# A nanobody against antibiotic biosynthesis monooxygenase

The starting design is a nanobody (VHH) that sits against antibiotic biosynthesis monooxygenase from Roseobacteraceae, using its three CDR loops and part of its framework. All structures here are computer models of the complex, and all binding outcomes are predicted from them rather than measured.

Target sequence: MSQTQNIIAEIVTFRLTEGSDPQAFVAAARAIEPMLHAGGHTLSRTLSRDADGLWTDHIIWTSAEAAKAMAEKIMSAPDAAPMMQMIDPEGVVMRHAEIFHLQE

Starting binder sequence: QLQLVESGGGLVQPGGSLRLSCEASGFTFSKAWLGWYRQAPGKQRELVAFIYIGGLTNYADSVKGRFTISRDNAKNTVYLQMNSLRPEDTAIYYCAAFGIPDLRFLEYWGKGTPVTVSS

Co-folded model of the target and the binder:
Amino acid sequence: MSQTQNIIAEIVTFRLTEGSDPQAFVAAARAIEPMLHAGGHTLSRTLSRDADGLWTDHIIWTSAEAAKAMAEKIMSAPDAAPMMQMIDPEGVVMRHAEIFHLQE
Amino acid sequence: QLQLVESGGGLVQPGGSLRLSCEASGFTFSKAWLGWYRQAPGKQRELVAFIYIGGLTNYADSVKGRFTISRDNAKNTVYLQMNSLRPEDTAIYYCAAFGIPDLRFLEYWGKGTPVTVSS
């Protein structure tokens, strides 16, 4: 029952708009946690930045359907707007991949 | 199929105004982020303004208070009203649209419309 072959990794890479404060961005990204966790379909989320300033938002979903529904909500959600306003839309890459193995 | 067509660029004196228009076809306009970018000769393309699906806007610091982005979903058009123009606003202005069809983040670009601010 807890085993599903459609557990999904959502991996989004992006850069912030010029002058954006990384700590303000993290606060804005955390503001959508209630929306992400509504319904119990988000298993985890990791937000990271590499040495070159590329951010990765990595979310593990219980299903592709849950990932799709949230992606559509994010594009229009007022609660997501502060986070999205700091992301430069140019060069955003979004990928979804089936997870074949998850090691704790 | 998907097209973004800019218009309204041209030559204008410092302190003048221009209104850029970008008409979109071939996608669901109401579900898209829309933005204006600009590229001056020898410089990287930079974000000028963008507008969310819900109407919330964002502007580069260099244009705040002078430029206004708006959208008309019924006409599939995004606008950039540029007031108090300065020589440093001289650039090719590009309309861009962004969306997430089928779990993919896609971006679409117009060909650009040149704006020259000069005496």
């Amino acid at each position: 029952m807890s085993q599903t072959q459609n557990i999904i990794a959502e991996i989004v890479t992006f850069r912030l708009t010029e002058g954006s404060d990384p700590q303000a961005f993290v606060a804005a990204a955390r503001a959508i946690e209630p929306m992400l966790h509504a319904g119990g379909h988000t298993l985890s989320r990791t937000l990271s930045r590499d040495a070159d300033g590329l951010w990765t938002d990595h979310i593990i979903w219980t299903s592709a359907e849950a990932a799709k529904a949230m992606a559509e909500k994010i594009m229009s959600a007022p609660d997501a707007a502060p986070m999205m306003q700091m992301i430069d839309p140019e060069g955003v890459v979004m990928r979804h991949a089936e997870i074949f193995h998850l090691q704790e | 199929q998907l097209q973004l067509v800019e218009s309204g660029g041209g030559l204008v004196q410092p302190g003048g105004s221009l209104r850029l228009s970008c008409e979109a076809s071939g996608f669901t306009f109401s579900k898209a982020w829309l933005g204006w970018y600009r590229q001056a000769p020898g410089k990287q393309r930079e974000l000028v303004a963008f507008i969310y699906i819900g109407g919330l806007t964002n502007y580069a610091d260099s244009v705040k208070g002078r430029f206004t982005i708006s959208r008309d979903n019924a006409k599939n058009t995004v606008y950039l009203q540029m007031n108090s123009l300065r020589p440093e606003d001289t650039a090719i202005y590009y309309c861009a649209a962004f969306g997430i069809p089928d779990l993919r983040f896609l971006e679409y670009w117009g060909k650009g419309t040149p704006v020259t601010v000069s005496s």

Numbering runs sequentially along each chain, without an antibody scheme. The binder's Trp33, Phe50, Phe98 and Phe105 gather around Pro89 in a target loop. Nearby, binder Tyr37 hydrogen-bonds to target Asp88, and binder Arg45 forms a salt bridge with target Glu90. CDR2 lies along the target's helical residues Ala81, Met84 and Gln85, while CDR3 reaches its Lys68, Met94 and His96.

Each candidate is made from the template, the best design so far, and compared with it.

## CDR1 and the neighboring loops

What does K31L do in CDR1, where lysine only grazes target Met75? Predicted affinity falls sharply, and the starting design remains the template. The candidate cannot be placed reliably on the target. The mutation removes a charge, but so faint a contact does not explain the result.

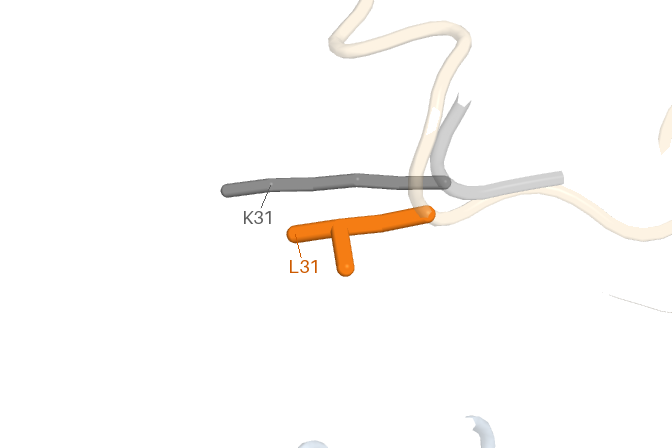
K31L is shown with the old side chain gray and the new one orange; target residues, blue in the close-ups, are too distant to appear here. The close-ups each come from a single predicted structure, whose polar contacts are dashed; only those that persist from model to model count as bonds in the text.

How do W33A, I100M, L103Y and E107N fare together? The binder's Trp33 rests on target Met75, Met84 and Pro89, and its Ile100 on target Met75 and Met94. Its Leu103 meets target Lys68 and His96, while its Glu107 hydrogen-bonds to the target's Gly91 backbone, close to the like-charged Glu90. The candidate is predicted to bind far worse, and its position is uncertain. Losing the tryptophan ring could leave a gap, though no mutation can be singled out.

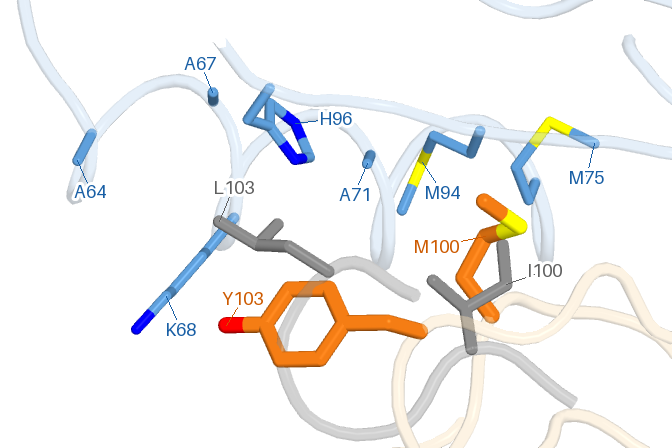
L103Y and I100M appear with target residues including Lys68, Met75, Met94 and His96.

What follows from Y52H, L56I, F98R and L103W? Binder Tyr52 lies against target Ala81, Met84 and Gln85, and binder Leu56 against Ala81. In CDR3, Phe98 covers target Pro89 and Glu90, and Leu103 meets target Lys68 and His96. This combination is far inferior by the score, with no dependable model of the complex. A charged arginine may suit the proline surface poorly, but any of the four could be responsible.

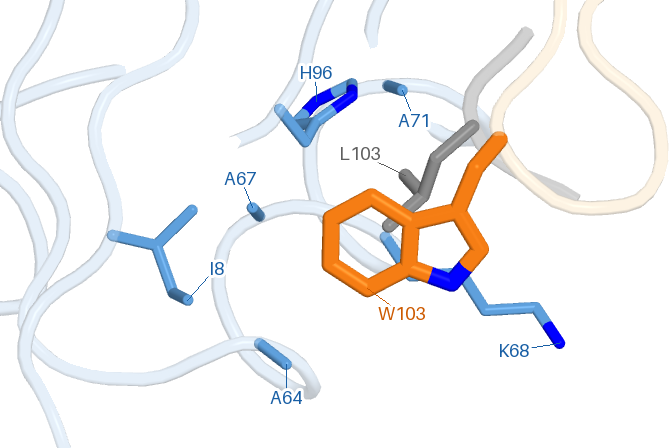
L103W is shown near target Ala67, Lys68, Ala71 and His96.

What if W33M, Y52T, N58S and F98W are combined? The binder's Trp33 and Phe98 both touch target Pro89, while its Tyr52 and Asn58 hydrogen-bond to the backbone of target Gln85. Predicted affinity drops steeply, and no clear binding arrangement emerges. Shrinking three side chains while enlarging another plausibly spoils the overall fit.

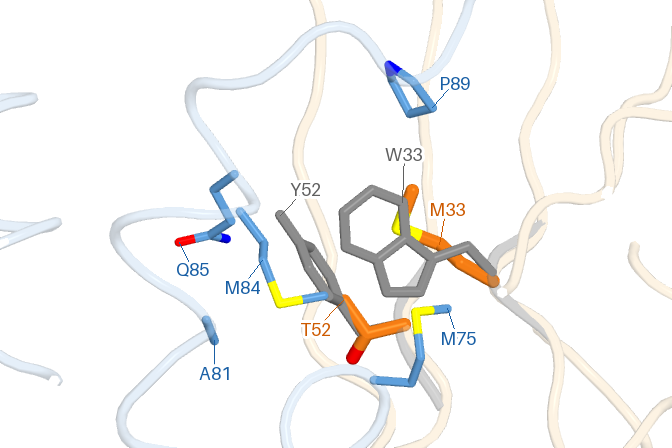
Y52T and W33M are laid onto the template's pose beside target Met75, Ala81, Met84, Gln85 and Pro89.

How does CDR3 respond to I100F and E107L? Its Ile100 touches target Met75 and Met94, and its Glu107 bonds to the target's Gly91 backbone near Glu90. The pair is predicted to bind much worse and has no trustworthy placement. Any relief of charge repulsion may be outweighed by the bulkier ring or the missing hydrogen-bonding group.

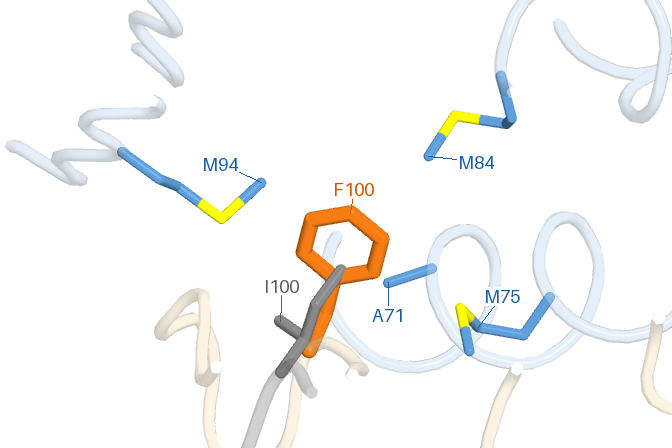
I100F appears among target Ala71, Met75, Met84 and Met94.

What about W33Y alone, changing the ring that rests on target Met75, Met84 and Pro89? The candidate is far inferior by the score, so the template is still the starting design. Its contacts cannot be assigned with confidence. Aromatic character alone seems insufficient here, perhaps because tryptophan's larger surface is needed to span these nonpolar side chains.

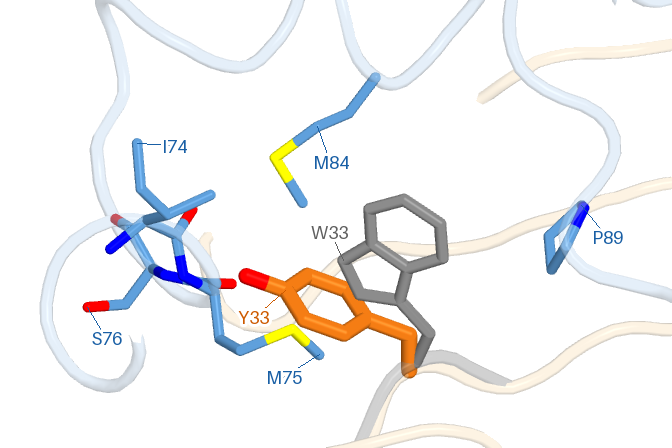
W33Y is overlaid on the template's pose near target Met75, Met84 and Pro89.

## CDR2 and the helical surface

What happens with L56K, at the leucine touching target Ala81? Predicted affinity falls. The lysine only brushes target Gln85, and binder Ile53 loses contact with target Ser76. A branched, nonpolar side chain probably suits alanine's methyl group better than a flexible, charged one.

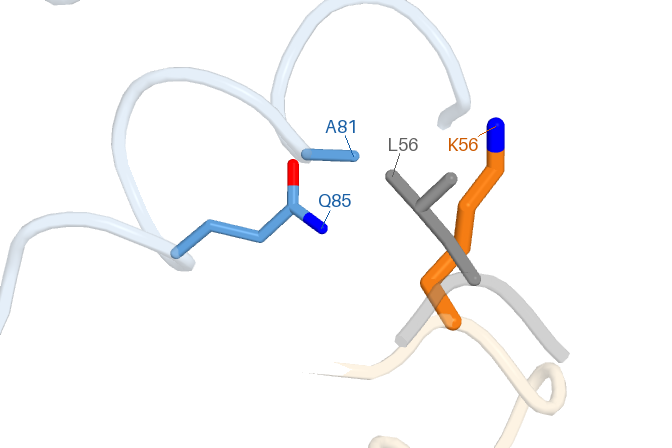
L56K is shown with target Ala81 and Gln85.

How does Y52L fare, given that the tyrosine lies on target Ala81, Met84 and Gln85 and bonds to the Gln85 backbone? The candidate is predicted to bind better and becomes the template. Leucine keeps the contacts with Ala81 and Met84 but gives up the hydrogen bond. Binder Phe50 gains target Thr17, while binder Asn58 stops leaning on Gln85. The tyrosine's bond appears dispensable, and leucine may let CDR2 settle more comfortably on the helix.

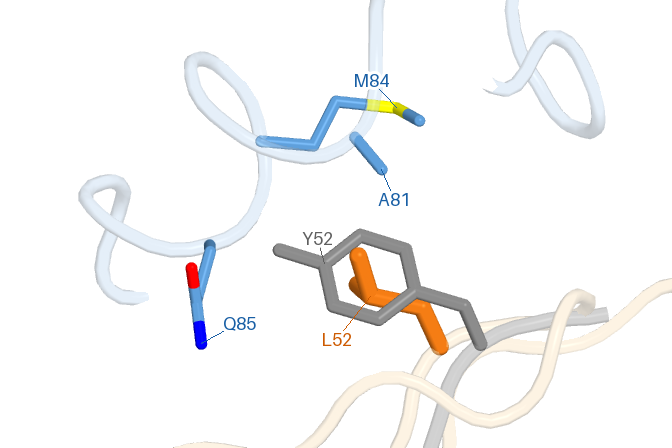
Y52L appears against target Ala81, Met84 and Gln85.

What comes of F50K, L52F, I53M and F105Y? Binder Phe50 touches target Thr17, Gln85, Ile87 and Pro89. The binder's Leu52 meets target Ala81 and Met84, its Ile53 target Met75 and Ser76, and its Phe105 target Pro89 and Val92. The candidate is inferior by the score.

The new Lys50 hydrogen-bonds to the target backbone at Met84, Gln85 and Ile87, as the new Tyr105 does at Pro89. Binder Phe52 rests on target Met84 and Gln85, binder Met53 keeps target Met75, and binder Asp102 gains a salt bridge to target Lys68. However, the binder's Leu56 leaves target Ala81, and its Thr57 and Asn58 lose their bonds to Gln85. The added polar contacts apparently do not repay this disturbance of CDR2.

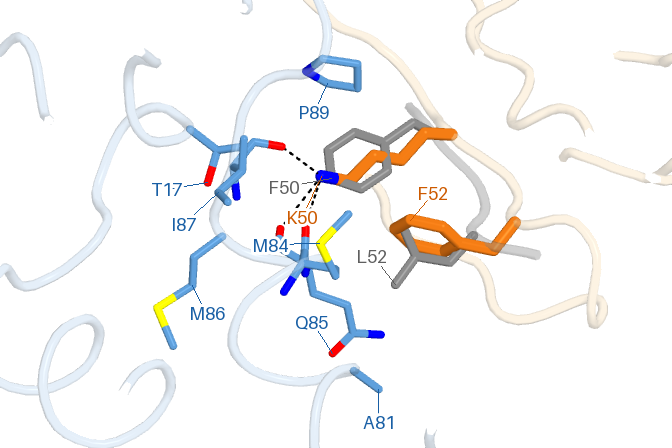
F50K and L52F are shown with target residues including Thr17, Met84, Gln85, Ile87 and Pro89.

What does I53A do to the design, trimming the side chain that meets target Met75 and Ser76? Predicted affinity falls a long way, and the modeled complex is unreliable. With the surrounding residues as they stand, the lost nonpolar contact probably goes uncompensated.

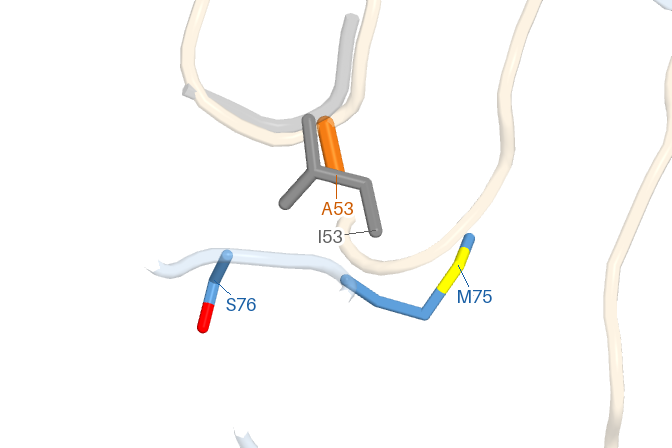
I53A is laid onto the template's pose next to target Met75 and Ser76.

How do L52F, L56I, F105L and E107N act together? The binder's Leu52 and Leu56 share target Ala81 and also reach Met84 and Gln85, respectively. Its Phe105 covers target Pro89 and Val92, and its Glu107 bonds to the target's Gly91 backbone. The candidate is predicted to bind far worse, leaving the Y52L design as template. No convincing placement is found, possibly because the helix and loop contacts are reshaped at once.

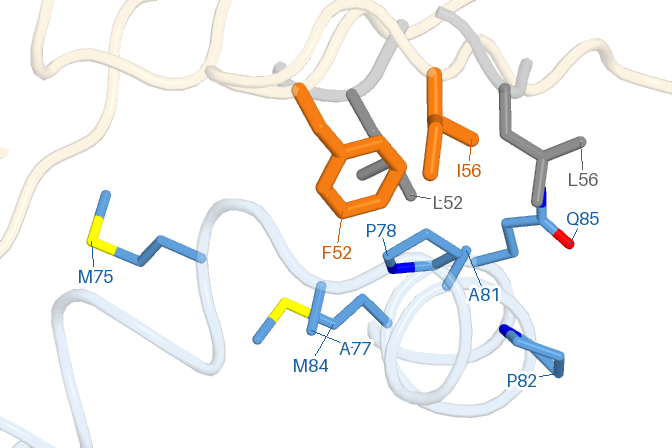
L52F and L56I appear near target Ala81, Pro82, Met84 and Gln85.

## The loops around target Met75 and Lys68

What is the effect of K31L, A32V, I53A and G99T? Of the binder residues replaced, only Ile53 touches the target steadily, at Met75 and Ser76. Predicted affinity rises, and all four mutations enter the template. The new Val32 lightly contacts target Met75 and Met84, while the other three make no lasting contact. Binder Asp102 gains a salt bridge to target Lys68.

K31L and I53A are each strongly unfavorable as single mutations, so context evidently matters. Valine may supply some of the nonpolar bulk removed at position 53, but its contribution is not isolated.

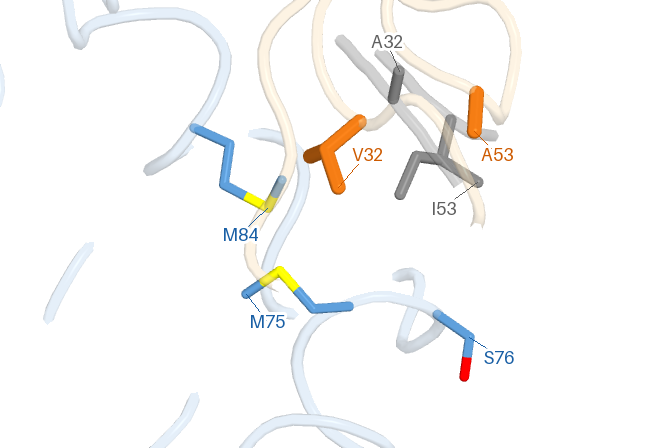
I53A and A32V are shown with target Met75, Ser76 and Met84.

Where do L52F, F98I, L103P and E107M lead? Binder Leu52 now touches target Ala81, Met84 and Gln85. In CDR3, Phe98 covers target Pro89 and Glu90, and Glu107 skims target Gly91. Binder Leu103 meets target Ala67, Lys68 and His96, bonding to the histidine through its own backbone. The result is far inferior by the score, with an unresolved binding position. Proline restricts the backbone and lacks an amide hydrogen, so it could disrupt that bond, although the other mutations may matter as much.

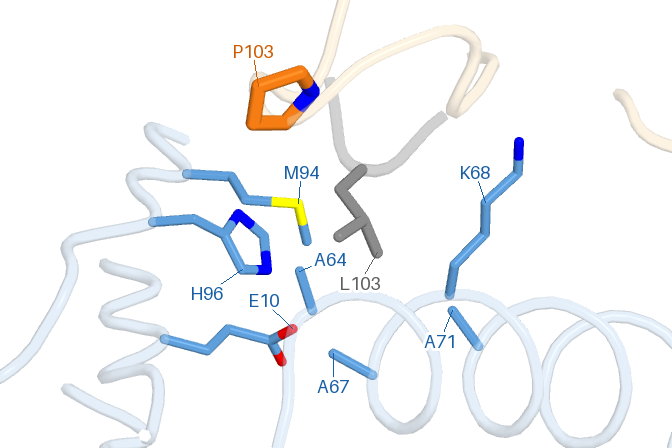
L103P is overlaid on the template's pose near target Ala67, Lys68, Met94 and His96.

What do A53T and P101E change, when neither old residue holds steady contact with the target? The candidate is superior by the score and becomes the template. Neither new residue makes a steady contact, so the contacts do not explain the gain. Both are more polar and might affect loop shape or solvation, but their effects cannot be separated.

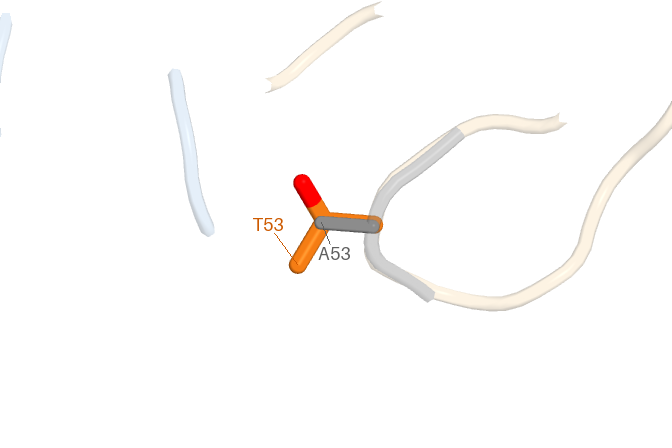
A53T is shown with no target residue close enough to be drawn.

## CDR3 at the target's Pro89 loop

How does F105I fare, replacing the ring that lies on target Pro89 and Val92? It is predicted to bind much worse, and its orientation on the target is uncertain. Isoleucine is also hydrophobic, which suggests that the ring's reach or flat shape matters here.

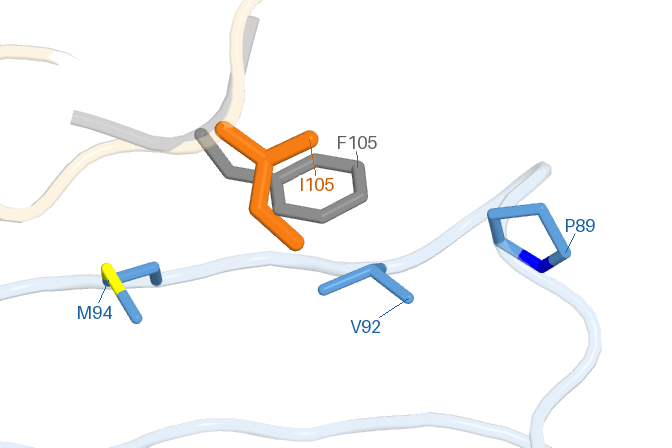
F105I is laid onto the template's pose beside target Pro89, Val92 and Met94.

What does F98L do, at the ring covering target Pro89 and Glu90? Predicted affinity falls, and the template is kept. Leucine retains Pro89 but trades Glu90 for target Val92. Binder Phe105 gains target Met75 and Met94, and binder Glu107 bonds to the target's Gly91 backbone. Meanwhile, the binder's Val32 loses target Met84, its Leu103 loses target Ala67, and its Asp102 loses the salt bridge. These scattered changes suggest that Phe98 helps position the surrounding loops.

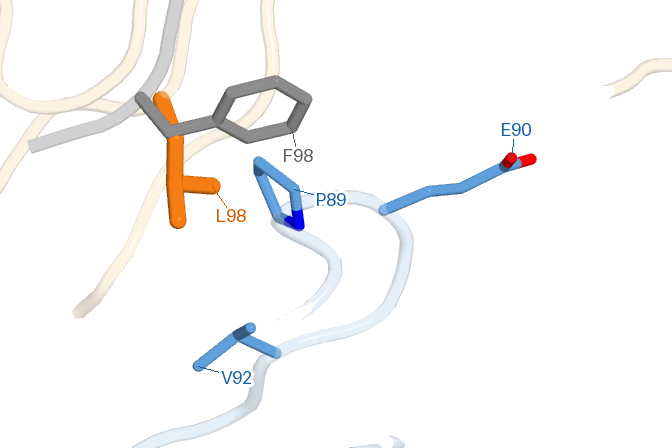
F98L appears with target Pro89, Glu90 and Val92.

## The whole interface

The best design overall carries K31L, A32V, Y52L, I53T, G99T and P101E relative to the start. It is predicted to bind far better than the starting design, and its interface is modeled with confidence.

Final binder sequence: QLQLVESGGGLVQPGGSLRLSCEASGFTFSLVWLGWYRQAPGKQRELVAFILTGGLTNYADSVKGRFTISRDNAKNTVYLQMNSLRPEDTAIYYCAAFTIEDLRFLEYWGKGTPVTVSS

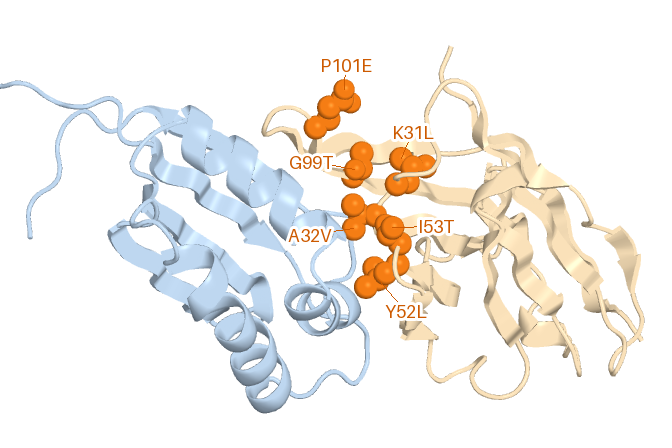
The final complex is shown with the target pale blue, the binder pale orange and side chains that differ from the start as orange spheres.

The predictions favor a binder that surrounds target Pro89 with aromatic rings. Single mutations support keeping its Trp33, Phe98 and Phe105, and its Phe50 completes the cluster. Against the helix at target Ala81 and Met84, they favor leucine at binder position 52, with another at 56. Binder position 53 can be small in the company of Leu31, Val32 and Thr99, but shrinking it alone is disfavored.

The favored design also keeps its nonpolar Ile100 on target Met75 and Met94, and its Leu103 against target His96. Its Arg45 and Asp102 pair with the opposite charges of target Glu90 and Lys68, while its Tyr37, Thr57 and Asn58 supply hydrogen bonds. These roles rest on modeled contacts, since no single mutation tests them.

The predictions argue against shrinking the rings around Pro89, placing lysine at binder position 56, or adding hydrogen bonds at the expense of CDR2's fit along the helix.